# Fitting a nanobody to a helical site on a sigma factor

The target is an RNA polymerase sigma factor from Eubacteriales, possibly a single domain of it. Its mostly helical binding site mixes aromatic and aliphatic side chains with charged ones. The chemical problem is to cover the greasy surface while leaving nearby charges with water or a polar partner.

Target sequence: MSEEIENITYFSKTDLLHEIILDEEKNALWNALRKLSDKKREVILLQYFAGFDQRKIAAVLQITPENVRILSYRAKKELKKLLGGERKL

Starting nanobody: EVQLVESGGGLVQPGGSLRLSCAASDYLSRFAIIGWYRQAPGKGREFVAAILNSGLPVYADSVKGRFTISRDNSKNTVYLQMNSLRAEDTAVYYCAAVRRTDIPRRYWGQGTQVTVSS

A model of the two together, with the target as the first chain:
């Protein structure tokens, strides 16, 4: 479970309370995904779920393709760092 | 466990319309993204349309302007309004979703057949 298009943190605290049990591994991945900014999460979801390229993502999000490239790079780097630390258990 | 149940498929003439429904077994607010894929005979599964948790709709270029995705949170249901249907739209349509707590797991419905034929 390494590079993962993830649940974007539109998690309210109510949603967390409705989850009866989150196992330890999902908690670590979940916490990493929640630390991304909204835009970084949206970029990752559009890449993963929709298969959009950077120009299409830029048009949909109304930002520049350069911004999409930077957000994608930063999001993947942050996810690698957070998930790499969690692998140590 | 999440269940997604599609309905509304059928046979329609070119230029016609259909409305697909995807009923979810959980609140829509718990999905990071939910939407539709399709698979034509002998081809891979391709993205059609989705709604992000924020409510932002997104479309594949091939359906933009003809298809409209929407949701009704009170019914836990996502809709795909398909207008100006073409033979190329013939496929099995699948509802798919990513639940915020189960990333990276993608949940799939059983599929509903859409056939556009004269």
């Amino acid at each position: 479970m390494s590079e993962e298009i993830e649940n974007i943190t539109y998690f309210s605290k109510t949603d967390l309370l409705h989850e009866i049990i989150l196992d330890e591994e999902k908690n670590a991945l979940w916490n990493a995904l929640r630390k991304l900014s909204d835009k970084k999460r949206e970029v990752i979801l559009l890449q993963y779920f929709a298969g959009f390229d950077q120009r299409k993502i830029a048009a949909v999000l109304q930002i520049t393709p350069e911004n999409v490239r930077i957000l994608s790079y930063r999001a993947k780097k942050e996810l690698k760092k957070l998930l790499g630390g969690e692998r140590k258990l | 466990e999440v269940q997604l149940v599609e309905s509304g498929g059928g046979l329609v003439q070119p230029g016609g319309s259909l409305r697909l429904s995807c009923a979810a077994s959980d609140y829509l607010s718990r999905f990071a993204i939910i939407g539709w894929y399709r698979q034509a005979p002998g081809k891979g599964r391709e993205f059609v349309a989705a709604i992000l948790n924020s409510g932002l709709p997104v479309y594949a270029d091939s359906v933009k302007g003809r298809f409209t995705i929407s949701r009704d949170n009170s019914k836990n249901t996502v809709y795909l309004q398909m207008n100006s249907l073409r033979a190329e739209d013939t496929a099995v349509y699948y509802c798919a979703a990513v639940r915020r707590t189960d990333i990276p797991r993608r949940y799939w419905g059983q599929g509903t057949q859409v056939t556009v034929s004269s």

All structures and binding outcomes here are a computational model's predictions, not observations. Residues are numbered sequentially along each chain, not by an antibody scheme. Every change is made on the binder and compared with the reference, the best design up to that round.

## Round 1: V98I+R100L

In the binder's CDR3, V98 rests against target F49 and R100 against target W30. The binder with V98I+R100L is predicted to outbind the starting design and becomes the reference.

The binder settles differently, with I98 still on F49 and L100 beside target R41. Isoleucine may cover the aromatic ring more fully, but neither change is tested alone.

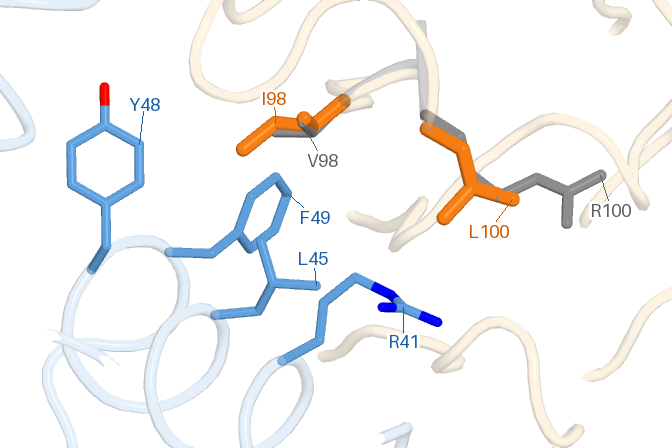
V98I+R100L near target R41, L45, Y48 and F49, with the old binder laid onto the new pose, old side chains gray, new ones orange and target residues blue. Throughout, dashed lines are the polar contacts of just the one model drawn; the text goes by what most predictions agree on, which may be fewer bonds.

## Round 2: G35E

Binder G35, in CDR1, only grazes target F49. Predicted binding by the G35E variant trails that of the reference by a wide margin.

The model finds no reliable placement for the binder. Glycine has no side chain, so it probably leaves room for F49 that a larger, charged glutamate would take away.

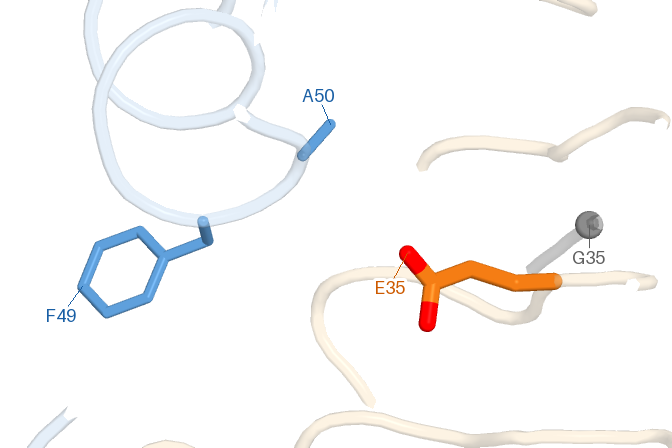
G35E beside target F49 and A50.

## Round 3: L52I+S54T

In CDR2, binder L52 lies against target E42 and L46, while binder S54 hydrogen-bonds to E42. The L52I+S54T variant is predicted to bind less avidly than the reference.

T54 preserves the hydrogen bond, but I52 keeps only E42, and the binder repositions. Isoleucine branches nearer the backbone than leucine and may reach the target's helix less well, though threonine could share the blame.

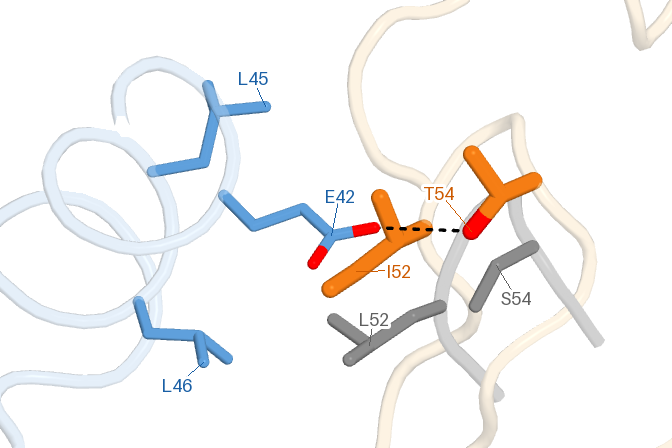
L52I+S54T with target E42, L45 and L46.

## Round 4: G35I+I103W

Binder G35 sits at the edge of target F49, and I103 in CDR3 touches target L33. With G35I+I103W on the binder, predicted binding falls far below the reference.

No dependable complex emerges. Crowding at position 35 would agree with round 2, but the bulky tryptophan may also interfere.

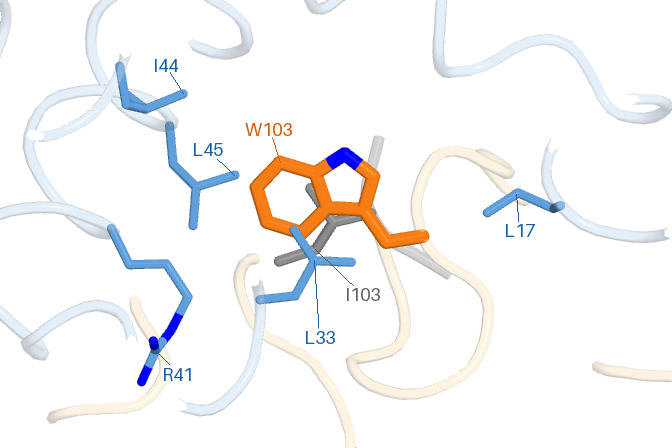
I103W near target L17, L33, R41, I44 and L45, with the variant laid onto the earlier design's pose.

## Round 5: G35Y+L56V

This pair changes binder G35, next to target F49, and shortens CDR2's L56, which leans on target V60. In the G35Y+L56V variant, the binder's predicted hold is much weaker.

Its placement is too uncertain to assign contacts. Tyrosine probably overfills the space near F49, so little can be concluded about valine at 56.

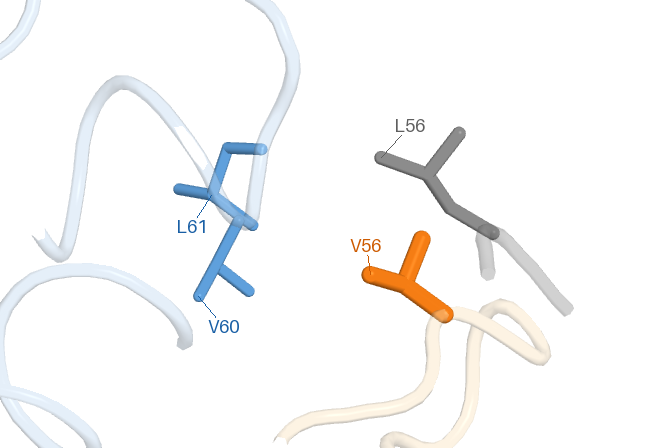
L56V beside target V60 and L61.

## Round 6: A32M+L52Y

Binder A32, in CDR1, brushes target L45, and binder L52 meets target E42 and L46. The binder with A32M+L52Y is predicted to underperform the reference severely.

The model cannot settle on a binding arrangement. Both replacements add bulk facing the same helix, and either might keep the surfaces apart.

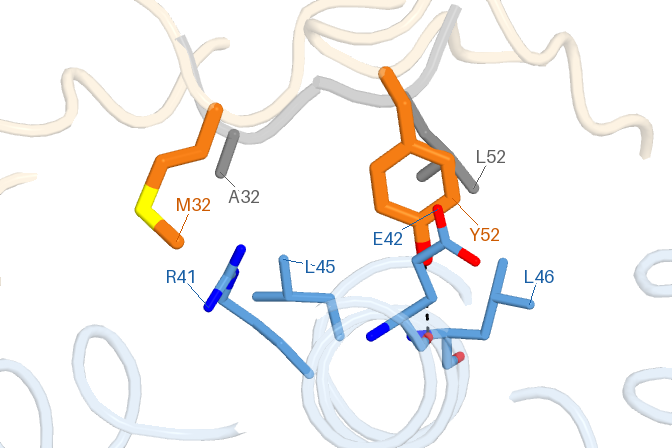
A32M+L52Y with target R41, E42, L45 and L46.

## Round 7: A97V+R106Y

In CDR3, A97 lightly contacts target F49. Binder R106 lies against that ring and hydrogen-bonds to the backbone of target Y48. Computed binding by the A97V+R106Y variant falls short of the reference.

The binder moves, V97 has no consistent partner, and Y106 touches target F11 and F49. The added aromatic contact may not repay the lost hydrogen bond, although the valine could also be responsible.

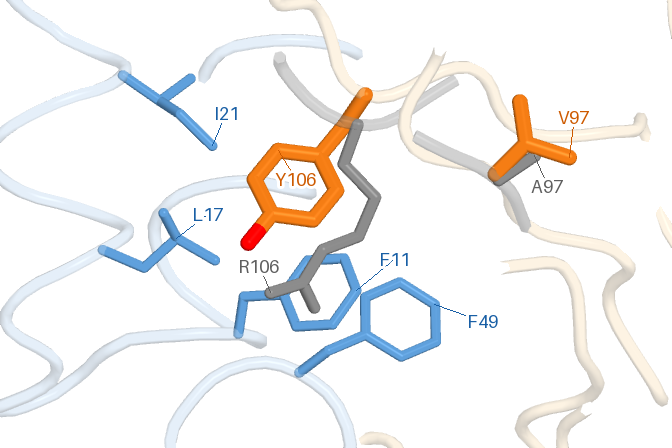
A97V+R106Y near target F11, L17, I21 and F49, with the old binder laid onto the new pose.

## Round 8: L100K

Binder L100 currently sits against target R41. The L100K variant is expected to bind about as well as the reference, so leucine stays.

The binder readjusts, bringing both K100 and binder I103 onto target W30. Lysine's hydrocarbon stem can lie along a ring while its charge stays in water. This tolerance suggests that round 1's gain was not simply a matter of removing a positive charge.

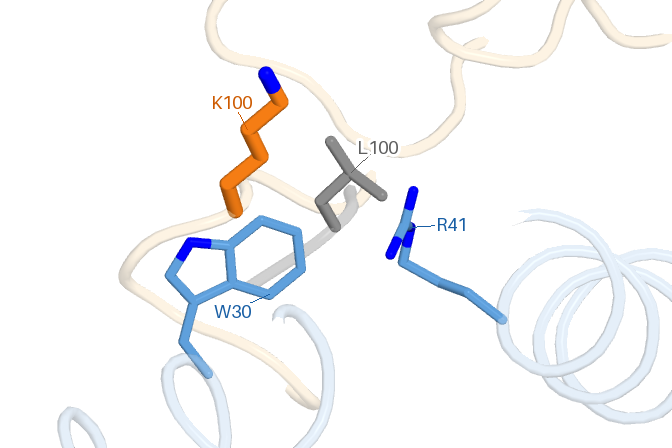
L100K with target W30 and R41.

## Round 9: G35I+L52W

Binder G35 borders target F49, while binder L52 covers parts of target E42 and L46. G35I+L52W sends predicted binding far below the reference.

The model gives no trustworthy orientation. Both positions have fared poorly with larger residues before, so crowding is plausible at either.

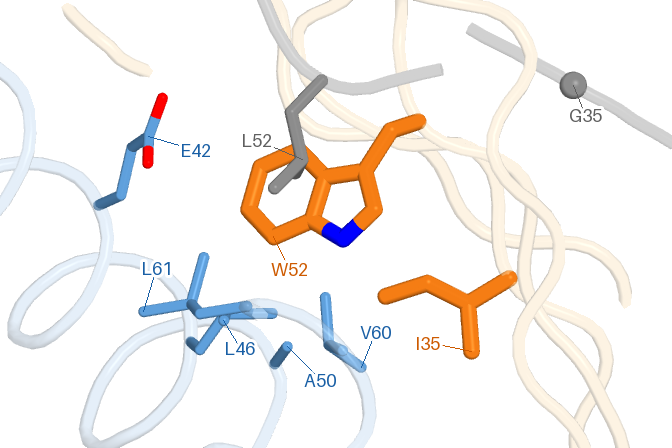
G35I+L52W among target E42, L46, A50, V60 and L61.

## Round 10: I103N

Binder I103 makes a hydrophobic contact with target L33. In the I103N variant, the binder's modelled hold is stronger, and this design becomes the reference.

The binder takes up a different position, and N103 has no persistent target partner, so its contacts do not explain the gain. A polar residue that is comfortable in water may let CDR3 settle more favorably.

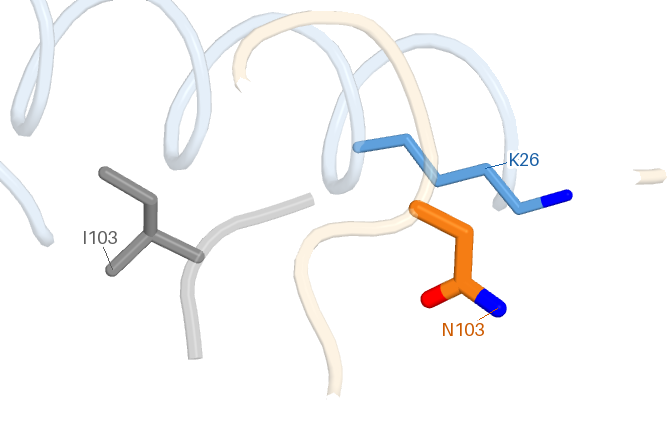
I103N near target K26, with the old binder laid onto the new pose.

## Round 11: R105G+R106L

In the reference's CDR3, R105 has no lasting target contact and R106 only skims target F49. The binder with R105G+R106L is predicted to outbind the reference by a large margin, and both changes carry forward.

G105 just reaches target W30, while L106 contacts both W30 and F49. Leucine suits these aromatic surfaces, and glycine may let the loop bend toward them. Shedding two poorly engaged charges could help too, but the contributions cannot be separated.

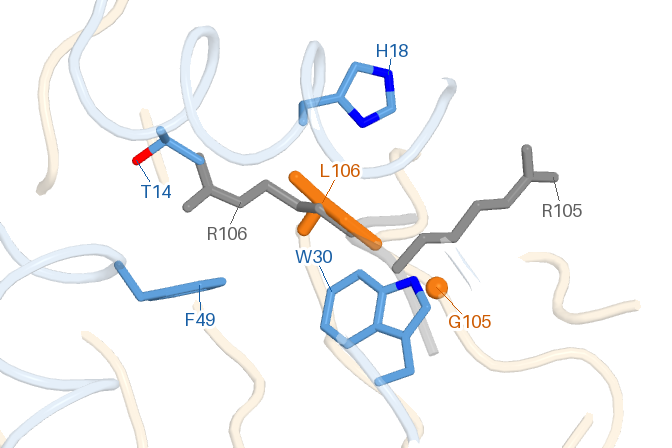
R105G+R106L near target T14, H18, W30 and F49, with the old binder laid onto the new pose.

## Round 12: A50V+P104A

Binder A50, in CDR2, is marginally in touch with target F49, and CDR3's P104 rests on target W30. Predicted binding by the A50V+P104A variant lags behind the reference.

A104 retains W30, but V50 finds no regular partner. Binder F47 and A96 lose F49, and binder Y59 loses its backbone hydrogen bond to target K56. Valine's bulk or the loss of proline's rigidity may disturb the wider fit.

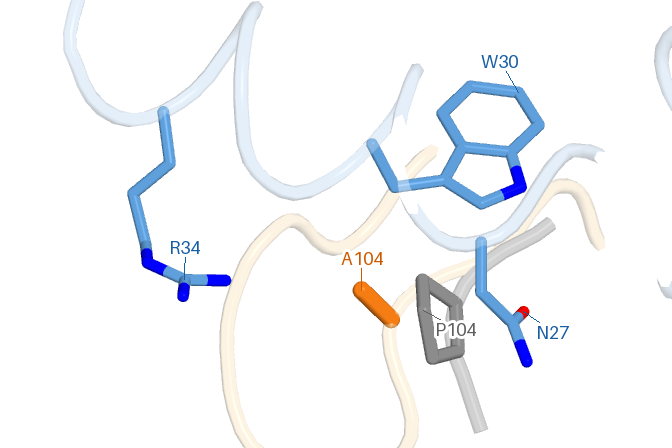
P104A with target N27, W30 and R34.

## Round 13: I98H

Binder I98 now spans target W30 and F49. The I98H variant is predicted to bind far less avidly than the reference.

H98 touches target W30, L33 and L45 but leaves F49. Binder L100 trades W30 and L33 for target R41, and binder P104 gains target R34. A flat, polar imidazole apparently cannot replace isoleucine between the aromatic rings, and the new contacts do not compensate.

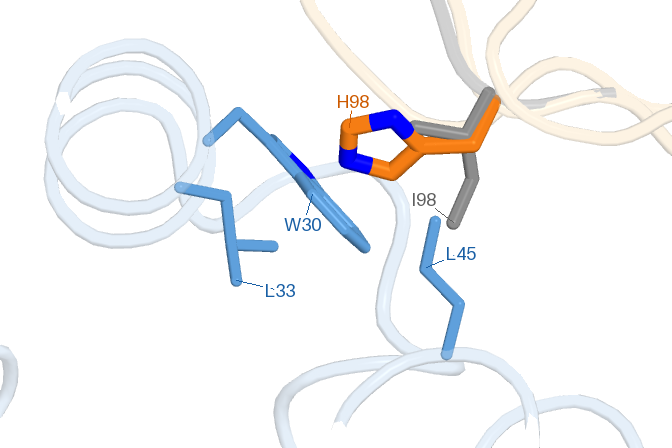
I98H with target W30, L33 and L45, with the old binder laid onto the new pose.

## Round 14: A32I+I98D

Binder A32 lies at the fringe of target L45, and binder I98 contacts target W30 and F49. With A32I+I98D, computed binding drops steeply from the reference.

No credible complex is found. Burying aspartate's charge among aromatic rings should be costly, consistent with round 13, and isoleucine may add crowding at 32.

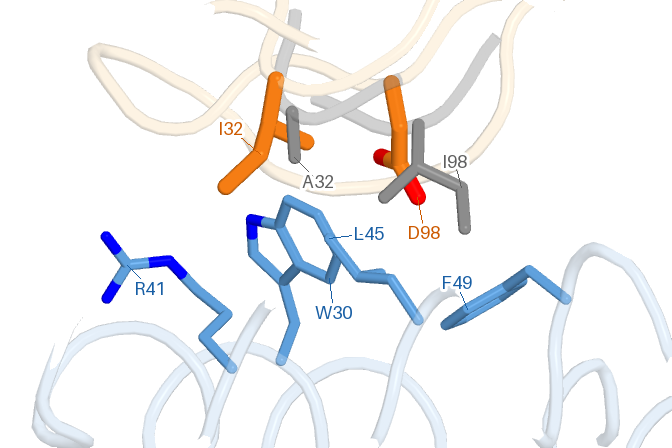
A32I+I98D with target W30, R41, L45 and F49.

## Round 15: V58L+A96Y

Binder V58, in CDR2, nestles among target L46, F52 and V60, while CDR3's A96 touches target F49. In the V58L+A96Y variant, the binder's expected hold is far weaker.

L58 loses V60, and Y96 hydrogen-bonds to the backbone of F49. Binder L100 gains target R41, and binder T101 forms a backbone hydrogen bond with target R34. However, binder I33 loses target L45 and F49, and binder F47 also loses F49. The larger side chains seem to disrupt packing worth more than the new bonds.

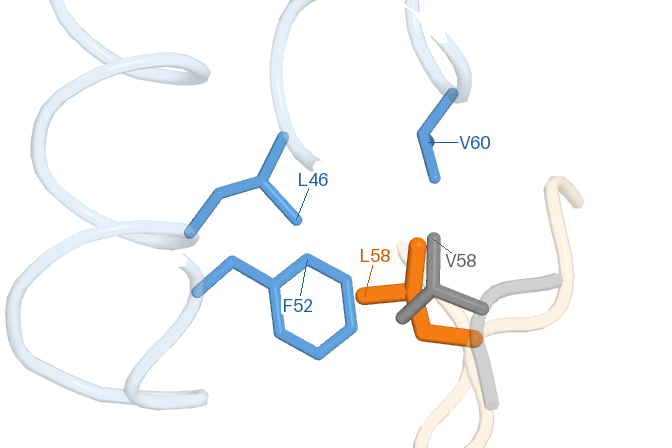
V58L with target L46, F52 and V60.

## Round 16: L52A

Binder L52 now lies across target E42 and L45. The binder with L52A is predicted to underperform the reference by a wide margin.

A52 keeps E42 but no longer reaches L45, and a new contact between binder L106 and target L17 does not make up for it. Since larger and differently branched replacements also lost, albeit alongside other changes, leucine's particular shape probably matters.

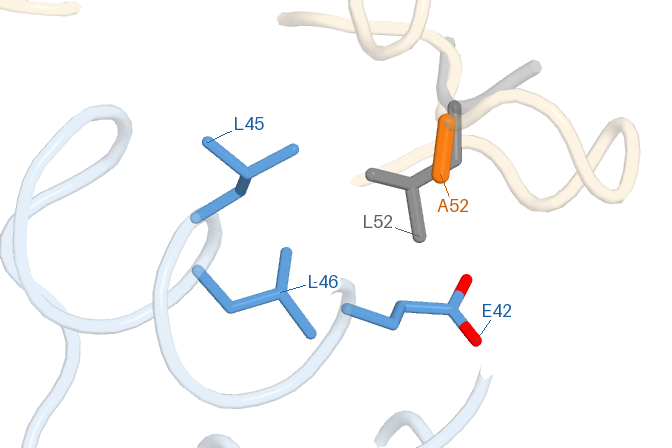
L52A with target E42, L45 and L46.

## What the predictions favor

The best design, from round 11, carries V98I+R100L+I103N+R105G+R106L. It is predicted to bind far better than the starting nanobody, with a confidently modelled interface.

Final sequence: EVQLVESGGGLVQPGGSLRLSCAASDYLSRFAIIGWYRQAPGKGREFVAAILNSGLPVYADSVKGRFTISRDNSKNTVYLQMNSLRAEDTAVYYCAAIRLTDNPGLYWGQGTQVTVSS

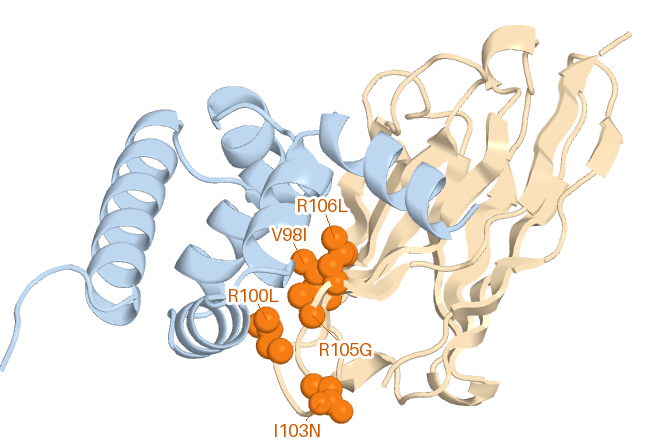
The whole final complex, with the target pale blue, the binder pale orange and side chains that differ from the start as orange spheres.

The predictions favor close hydrophobic packing around target F49 and W30. Binder I33, Y37, F47 and A96 surround F49, I98 and L106 reach both rings, and L100 and P104 add cover on W30. Position 98 appears to need an aliphatic side chain. Position 103 does better with asparagine than isoleucine, and 100 accepted lysine when tried.

In CDR2, the favored residues are leucine at 52, against target E42 and L45, and V58, among target L46, F52 and V60. Polar links complete the interface: binder Y37 hydrogen-bonds to the F49 backbone, binder S54 to E42, and binder L100 makes a backbone hydrogen bond with target R34. Target K56 pairs with the binder's Y59 backbone and forms a salt bridge with binder D61.

The predictions argue against replacing binder G35, shrinking L52 or putting a polar residue at 98. Paired changes also caution, less firmly, against extra bulk at binder positions 32, 50, 52 and 96, where a new contact may cost the close fit already in place.